# Nanobody mutations at an interface with the chaperone Skp

The target was the bacterial molecular chaperone Skp.

Target sequence: MRGFMIPLMALLVSACASSGPRVGVIQVKVVMDESPWALGQVEALKKEISSREKILDEKCVEPLKKVEARLQELLDRPDADEEKSSVIMTKRQMYDGCVVMRSQMQDEISRIRDKFISDLMTKISDGAGIVAKRRKLDLVLLHQQQGPVVWSGPRVDITGEVKKLMDTEP

Starting nanobody, numbered sequentially along the chain: QVQLVQSGGGLVQAGGSLRLSCAASVRSSVVIRMGWYRQAPGKQRELVADILSFGTTNYADSGKGRFTISRDNAKNTVYLQMNRLKPEDTAVYYCHADSFSLTNTDAWGQGTQVTVSS

Backbone model:
């Protein structure tokens, strides 16, 4: 019985013709560095931080320095115990209020950052979905520092297409 | 960003004294709280003492009465005077600073070994 066994090399060629999963990779750093939308969001976040730092300087740091300077003047006056106690109380109350204010500002900044990250992931996901349908991809991965993707080649890199889609929506 | 430069430390006999020093950079932020933490082998890092820029001090019970924290606001430098040292004070001592900002709140020194021999 002369059955043609397919040569091992012909079987390997047939296995290669049966493609495995098609994968796309998005370079998150490139999106963050080059997308006008992402750059605008980062700049907006920086302004929110800077404006709050200025408020802390004006409402907390500078007033606390003035109260400390007053206390130091009173330390050179051994008969000013009641005023020293009053200034110490003022310092403590002001400091406590400033700690609360900083904590509230940190929470506000955290919410703004979390919304930016959420909006970024939504935009990347939406763009990735469009590219995946056009390219018939089975999976799209994010490449970012400390992530599971150690390396990817240019054939799987869909960053430019996704970035272009992100840049065409306000 | 606050940068911290530590000095002092070393080996001393029980009952002896050491003075630790730590200077903070003042160019980028205001440093409100500075202090010292220590970590013995196999233990968690613990507060030793801290001091606010306006003079309020706080001491852990383990060093209360033996340790004195002080601060030179002009130099943004904090000092820890440790007297009547015990072998239990043996640890790596870390300077700490709180810049009182929204994003870069904590800075740590490299650490310095303090060893108290019996």
């Amino acid at each position: 019985m002369r059955g043609f066994m397919i040569p091992l090399m012909a079987l390997l060629v047939s296995a290669c013709a049966s493609s495995g999963p098609r994968v796309g990779v998005i370079q998150v750093k490139v999106v963050m560095d080059e997308s006008p939308w992402a750059l605008g969001q980062v700049e907006a976040l920086k302004k929110e931080i800077s404006s709050r730092e200025k408020i802390l300087d004006e409402k907390c740091v500078e007033p606390l320095k003035k109260v400390e300077a007053r206390l130091q003047e009173l330390l050179d006056r051994p008969d000013a115990d009641e005023e020293k106690s009053s200034v110490i109380m003022t310092k403590r109350q002001m400091y406590d209020g400033c700690v609360v204010m900083r904590s509230q500002m940190q929470d506000e900044i955290s919410r703004i950052r979390d919304k930016f990250i959420s909006d970024l992931m939504t935009k990347i996901s939406d763009g990735a979905g469009i590219v995946a349908k056009r390219r018939k991809l089975d999976l799209v991965l994010l490449h970012q520092q400390q992530g599971p993707v150690v390396w990817s080649g240019p054939r799987v890199d869909i960053t430019g297409e996704v970035k272009k889609l992100m840049d065409t929506e306000p | 960003q606050v940068q911290l430069v530590q000095s002092g430390g070393g080996l001393v006999q029980a009952g002896g004294s050491l003075r630790l020093s730590c200077a903070a950079s003042v160019r980028s932020s205001v440093v409100i709280r500075m202090g010292w933490y220590r970590q013995a082998p196999g233990k968690q890092r613990e507060l030793v003492a801290d001091i606010l820029s306006f003079g309020t001090t706080n001491y852990a019970d383990s060093g209360k009465g033996r340790f004195t924290i002080s601060r030179d606001n002009a130099k943004n430098t904090v000092y820890l005077q440790m007297n009547r040292l015990k072998p239990e004070d043996t640890a790596v001592y870390y300077c700490h600073a709180d810049s009182f900002s929204l994003t870069n709140t904590d800075a740590w020194g490299q650490g310095t070994q303090v060893t108290v021999s019996s």

All structures and outcomes below were predicted rather than measured, and real binding may differ.

## The CDR3 and CDR2 loops

The first variant carried F100->D in the binder's CDR3. The starting parent could not be placed reliably on Skp, so its contacts were unknown. The variant was predicted to bind less tightly than the parent. It also lacked a dependable pose, leaving no contacts to explain the decline.

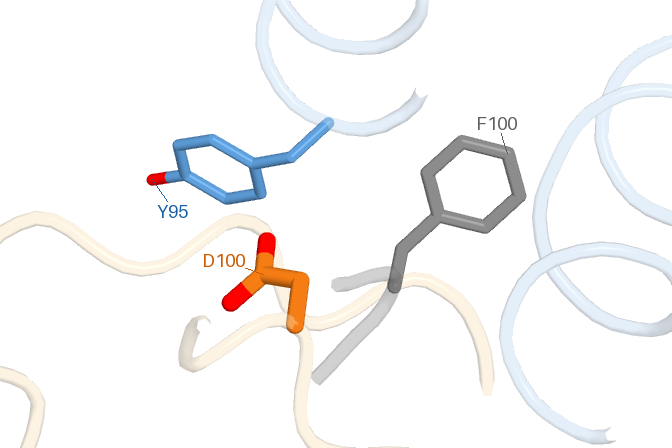
F100->D near target Y95, with the old binder overlaid on the new pose (old side chain gray, new orange, target residues blue). The close-ups each come from a single predicted structure, whose polar contacts are dashed; only those that persist from model to model count as bonds in the text.

L52->F changed a CDR2 leucine whose partners were likewise unknown. Predicted binding held steady, and the parent was retained. The phenylalanine lay against target K91 and Y95, without evident benefit.

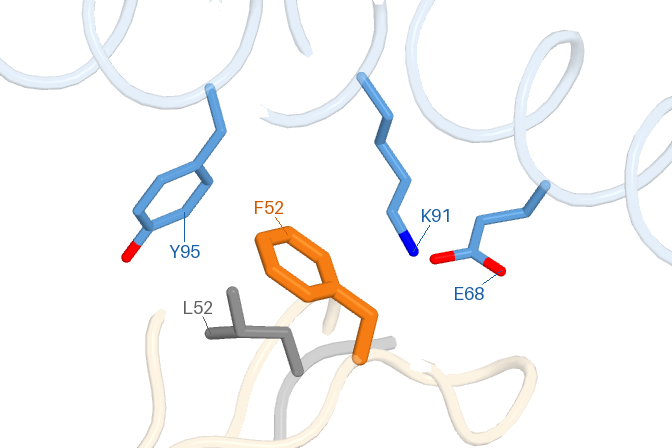
L52->F with target E68, K91 and Y95.

L102->H replaced a CDR3 leucine, again with no assignable contacts. This variant was expected to bind Skp less strongly than the parent. Its placement remained uncertain, as did the cause.

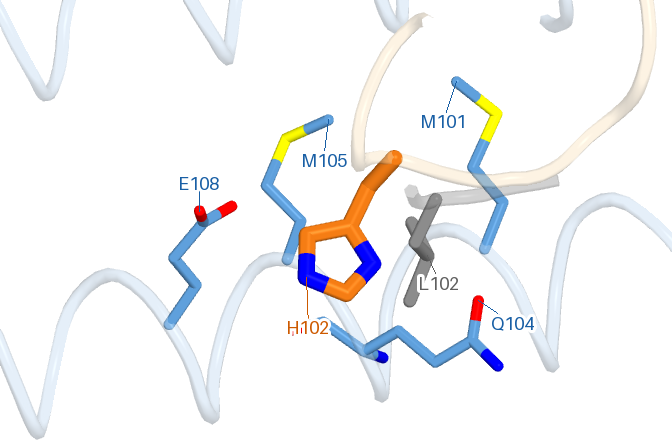
L102->H with target M101, Q104, M105 and E108, the old binder overlaid on the new pose.

S101->R put a long, positively charged side chain in place of a CDR3 serine with no established partners. The mutation greatly enhanced predicted affinity, and the variant became the parent. In a now well-defined complex, the arginine rested against target E53 and formed salt bridges with E53 and D57. These acidic residues sit one helical turn apart, and engaging both probably anchored the loop.

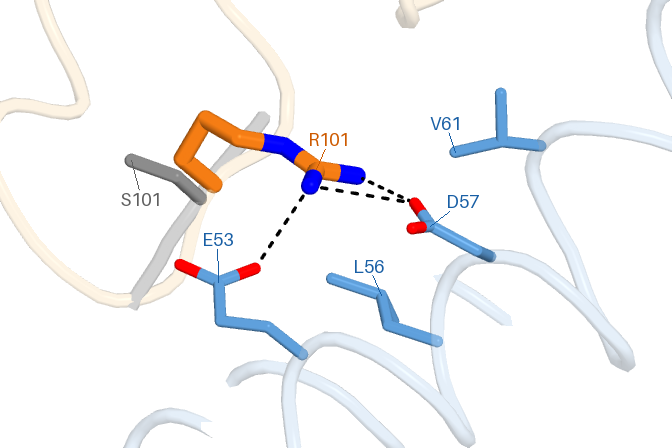
S101->R with target E53, L56, D57 and V61.

## CDR1 and CDR2 beside target K91 and Y95

I32->L altered a CDR1 residue that lay against target Y95. Modelled target engagement fell relative to the parent. The leucine only grazed target L64, and binder V30, T56 and T103 lost their respective contacts with target L64, R92 and I49. The different branching may have shifted how the binder sat.

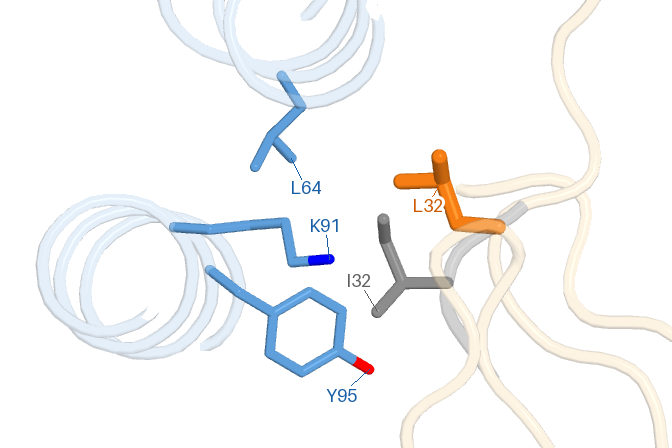
I32->L with target L64, K91 and Y95.

S53->F replaced a CDR2 serine hydrogen-bonded to target K91. The predicted complex was much less tight than the parent's. The ring touched K91 without that bond, and hydrogen bonds from binder T56 to target R92 and from the binder L102 backbone to target Q106 also disappeared. The site probably had too little room for a ring.

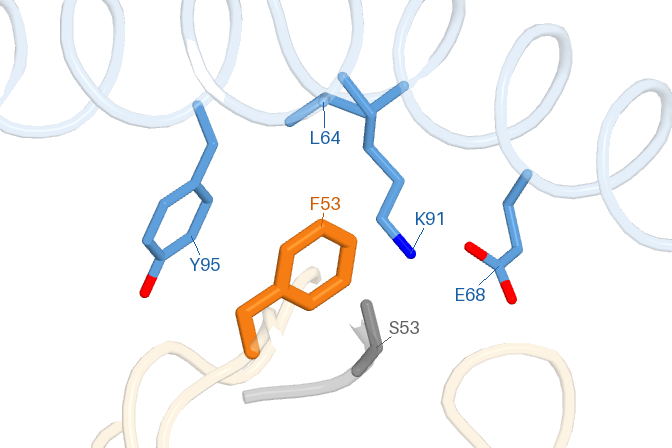
S53->F with target L64, E68, K91 and Y95.

## The three loops along the target helices

L102->I/T103->V/T105->H changed CDR3. Binder L102 had contacted target R52, E53, L56, R102 and M105, while binder T103 met target I49 and binder T105 skimmed target R102 and Q106. With these mutations, predicted binding weakened. Binder I102 kept the backbone hydrogen bonds to target E53 and Q106, V103 still met target I49, and H105 bonded to target Q106. Contacts lost at binder V30 and S53 may have outweighed the gains.

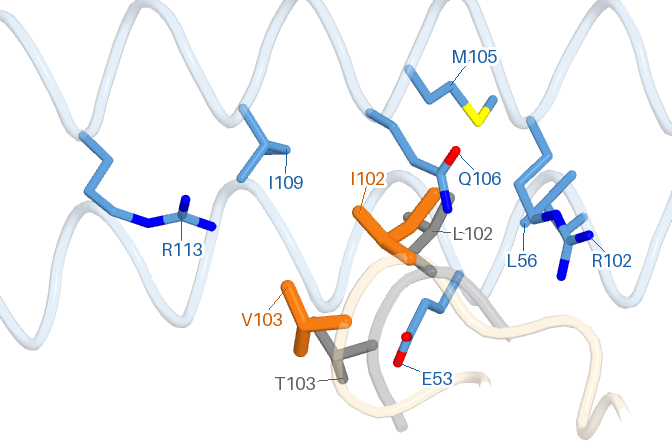
L102->I/T103->V with target E53, L56, R102, M105, Q106 and I109.

In S28->A/F54->L/R101->N, the serine had brushed target D57, the phenylalanine had covered target K91, R92 and Y95, and the arginine had paired with target E53 and D57. The variant was computed to bind far less strongly than the parent. No reliable pose emerged. Removing the arginine's charge was a likely cause, although the mutations were not separated.

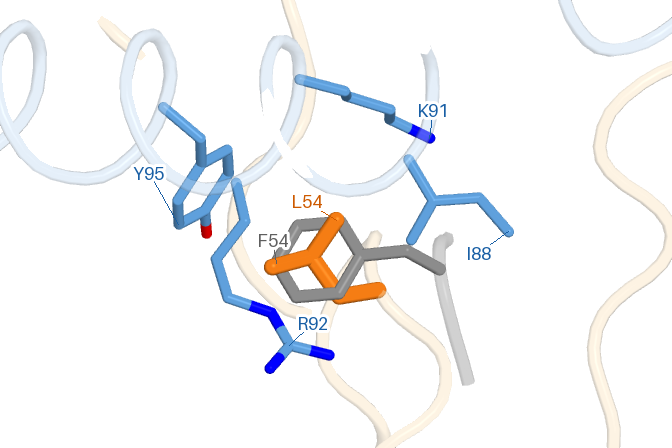
F54->L with target I88, K91, R92 and Y95.

I32->V/F54->M/T105->L replaced the same phenylalanine, the isoleucine on target Y95 and the threonine near target R102 and Q106. The combination sharply reduced predicted affinity. The valine kept its partner and the leucine made closer contact, but the methionine lay instead on target E68, L71 and Q72. Binder T56 lost its bond to target R92, suggesting that CDR2 had shifted.

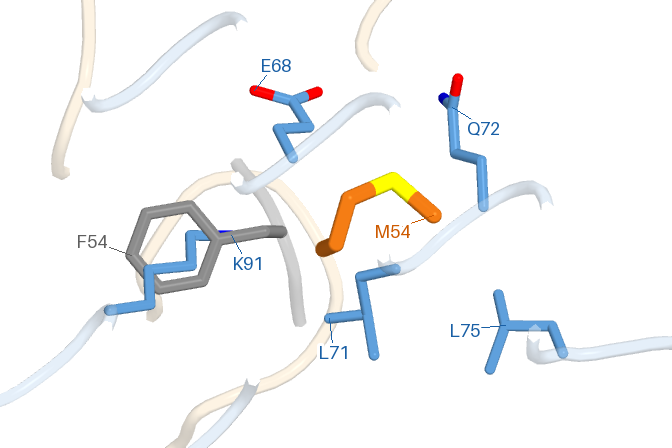
F54->M with target E68, L71, Q72, L75 and K91, the old binder overlaid on the new pose.

F54->Y/D98->E/F100->D combined a change at that CDR2 site with two in CDR3. Binder D98 had formed a salt bridge with target R102, and binder F100 had nestled among target L56, C60, Y95, C98 and R102. Modelled engagement dropped far below the parent's. The binder could no longer be placed with confidence, plausibly because D100 brought a charge to a largely nonpolar patch, though the other mutations may have contributed.

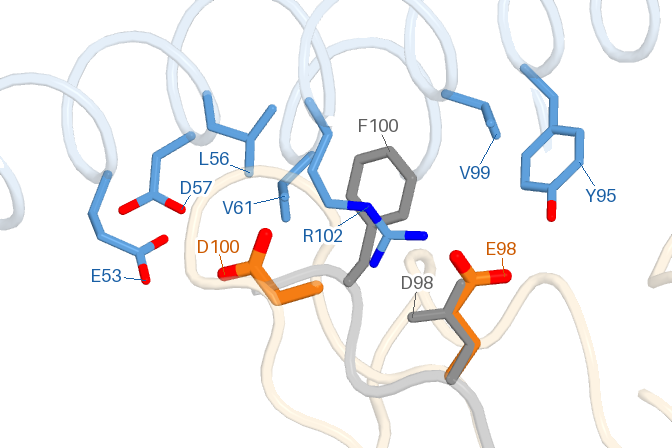
D98->E/F100->D with target L56, V61, Y95, V99 and R102, the variant overlaid on the parent's pose.

S29->N/F54->W/D98->N changed a serine at the edge of target V61 and K65, the ring on target K91, R92 and Y95, and the aspartate paired with target R102. This complex was predicted to be much less tight than the parent's. The tryptophan retained target K91 and R92 but not Y95, and both asparagines made only glancing contacts. Losing the salt bridge and crowding CDR2 could each have mattered.

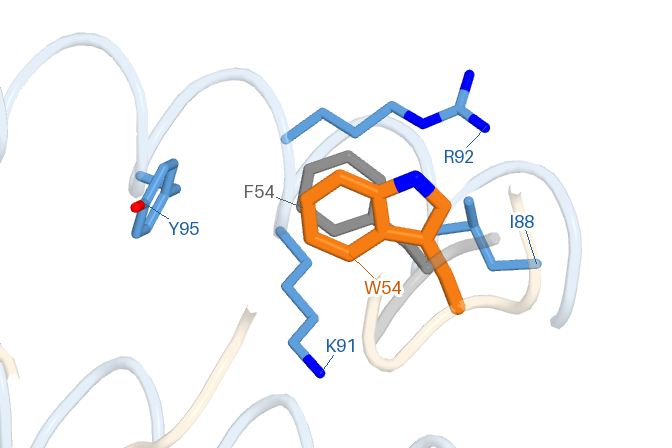
F54->W with target I88, K91, R92 and Y95.

S53->T/F100->Y/L102->F enlarged the serine bonded to target K91 and two CDR3 residues that shared target L56 and R102. Predicted binding weakened greatly. The pose became uncertain; excess bulk was a possible reason, but no single mutation could be blamed.

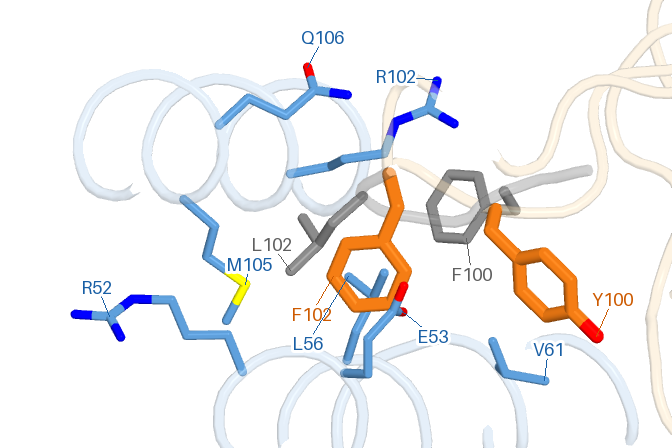
F100->Y/L102->F with target R52, E53, L56, R102 and M105, the variant overlaid on the parent's pose.

R33->S shortened a CDR1 arginine that scarcely reached target Y95. The variant was expected to bind less strongly than the parent. The serine had no consistent target contact, and binder V30 and T103 lost target L64 and I49, respectively, although binder N73 gained target E68. The arginine may have supported the interface indirectly.

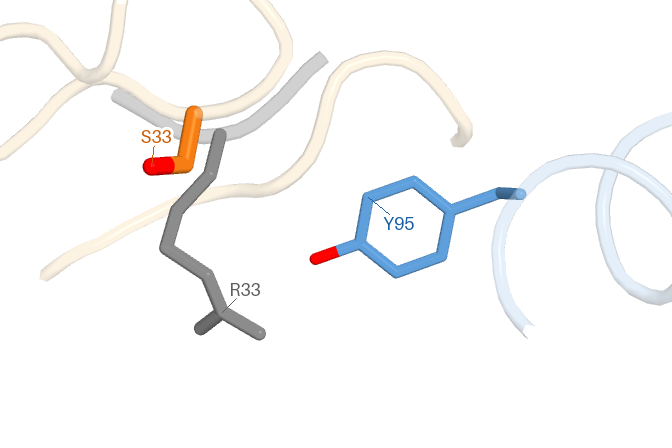
R33->S beside target Y95.

## CDR2 near target R92 and CDR3 near target L56

In F54->V/T56->D/L102->V, the phenylalanine had lain on target K91, R92 and Y95, the threonine had hydrogen-bonded to target R92, and the leucine had touched target R52, E53, L56, R102 and M105. The combination enhanced predicted affinity and became the parent. Binder V54 kept the ring's partners, D56 formed a salt bridge with target R92, and V102 preserved the backbone bonds to target E53 and Q106. Binder framework residues N73 and A74 also reached target E68 and Q72. The charge pair and smaller side chains may have allowed a closer fit, but their contributions were not isolated.

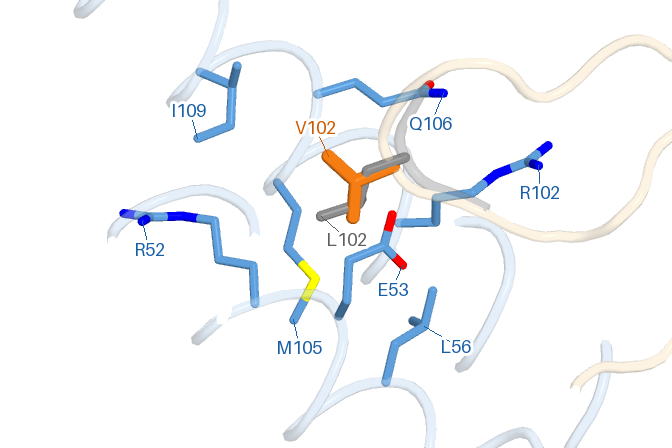
L102->V with target R52, E53, L56, R102, M105 and Q106.

F100->S removed the binder ring that now contacted target L56, C60, V61, C98 and R102. Computed engagement was greatly reduced relative to the parent. No trustworthy pose remained, suggesting that a small polar residue could not fill this mostly hydrophobic site.

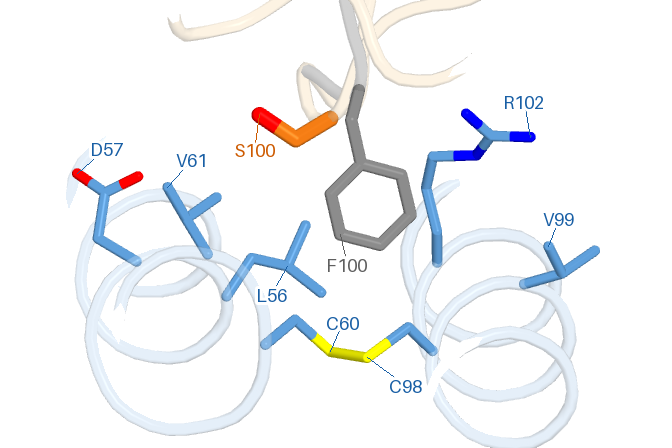
F100->S with target L56, C60, V61, C98 and R102.

V54->A trimmed the binder side chain resting on target K91, R92 and Y95. The modelled complex was less tight than the parent's. The alanine merely brushed target L75, and binder V30 lost target K65. A methyl group was probably too small to hold CDR2 in place.

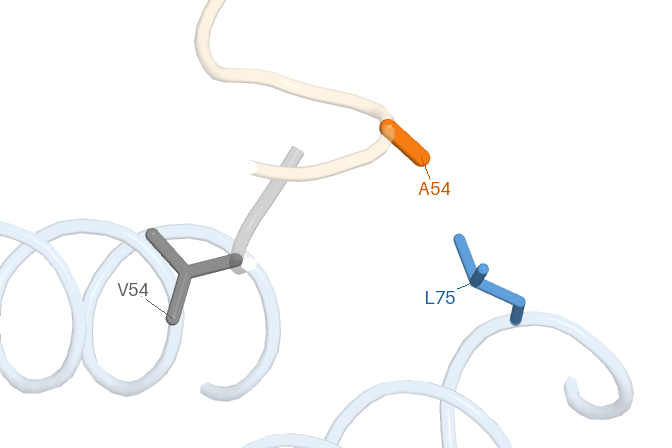
V54->A near target L75, the old binder overlaid on the new pose.

F100->I/T103->I/T105->S replaced the ring in the hydrophobic site, the threonine on target I49 and the threonine near target R102 and Q106. Predicted binding held steady, and the parent was kept. Binder I100 touched only target V61 and C98, binder I103 retained target I49 and added a backbone hydrogen bond to target E53, and the serine stayed peripheral. The new bond may have offset the reduced packing.

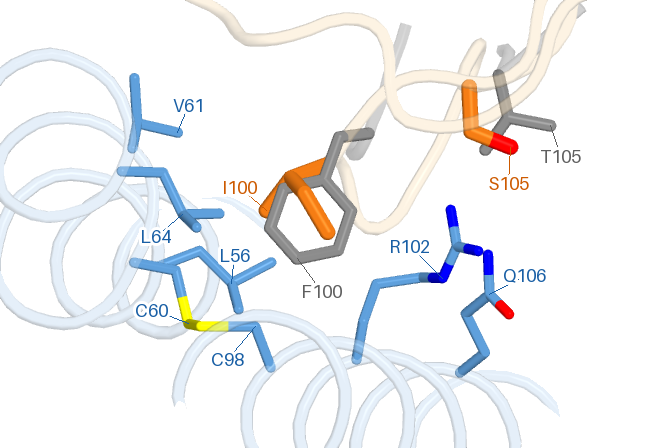
F100->I/T105->S with target L56, C60, V61, C98, R102 and Q106.

## The complete interface

The best design carried F54->V/T56->D/S101->R/L102->V. It had a confidently modelled interface and was predicted to bind far better than the starting nanobody.

Final sequence: QVQLVQSGGGLVQAGGSLRLSCAASVRSSVVIRMGWYRQAPGKQRELVADILSVGDTNYADSGKGRFTISRDNAKNTVYLQMNRLKPEDTAVYYCHADSFRVTNTDAWGQGTQVTVSS

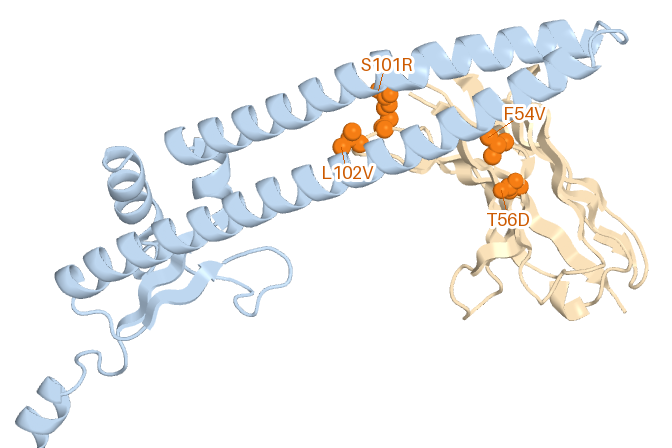
The final complex, with Skp pale blue, the binder pale orange and side chains that differ from the start as orange spheres.

The predictions favored complementary charges around a hydrophobic center. Arginine at binder position 101, facing target E53 and D57, gave the clearest gain. Aspartates at binder positions 56 and 98 paired with target R92 and R102, though neither position was varied alone. Binder position 100 suited a sizeable nonpolar side chain: phenylalanine, or isoleucine alongside other changes. The preferred binder also had valines at 54 and 102, isoleucine at 32, arginine at 33 and a small serine at 53, with the backbone at 102 bonded to target E53 and Q106.

The predictions argued against polar or charged residues at binder position 100, a ring at 53, alanine at 54, leucine at 32 and serine at 33. They also disfavored combinations that removed a salt bridge or enlarged the side chains at 54 or 102.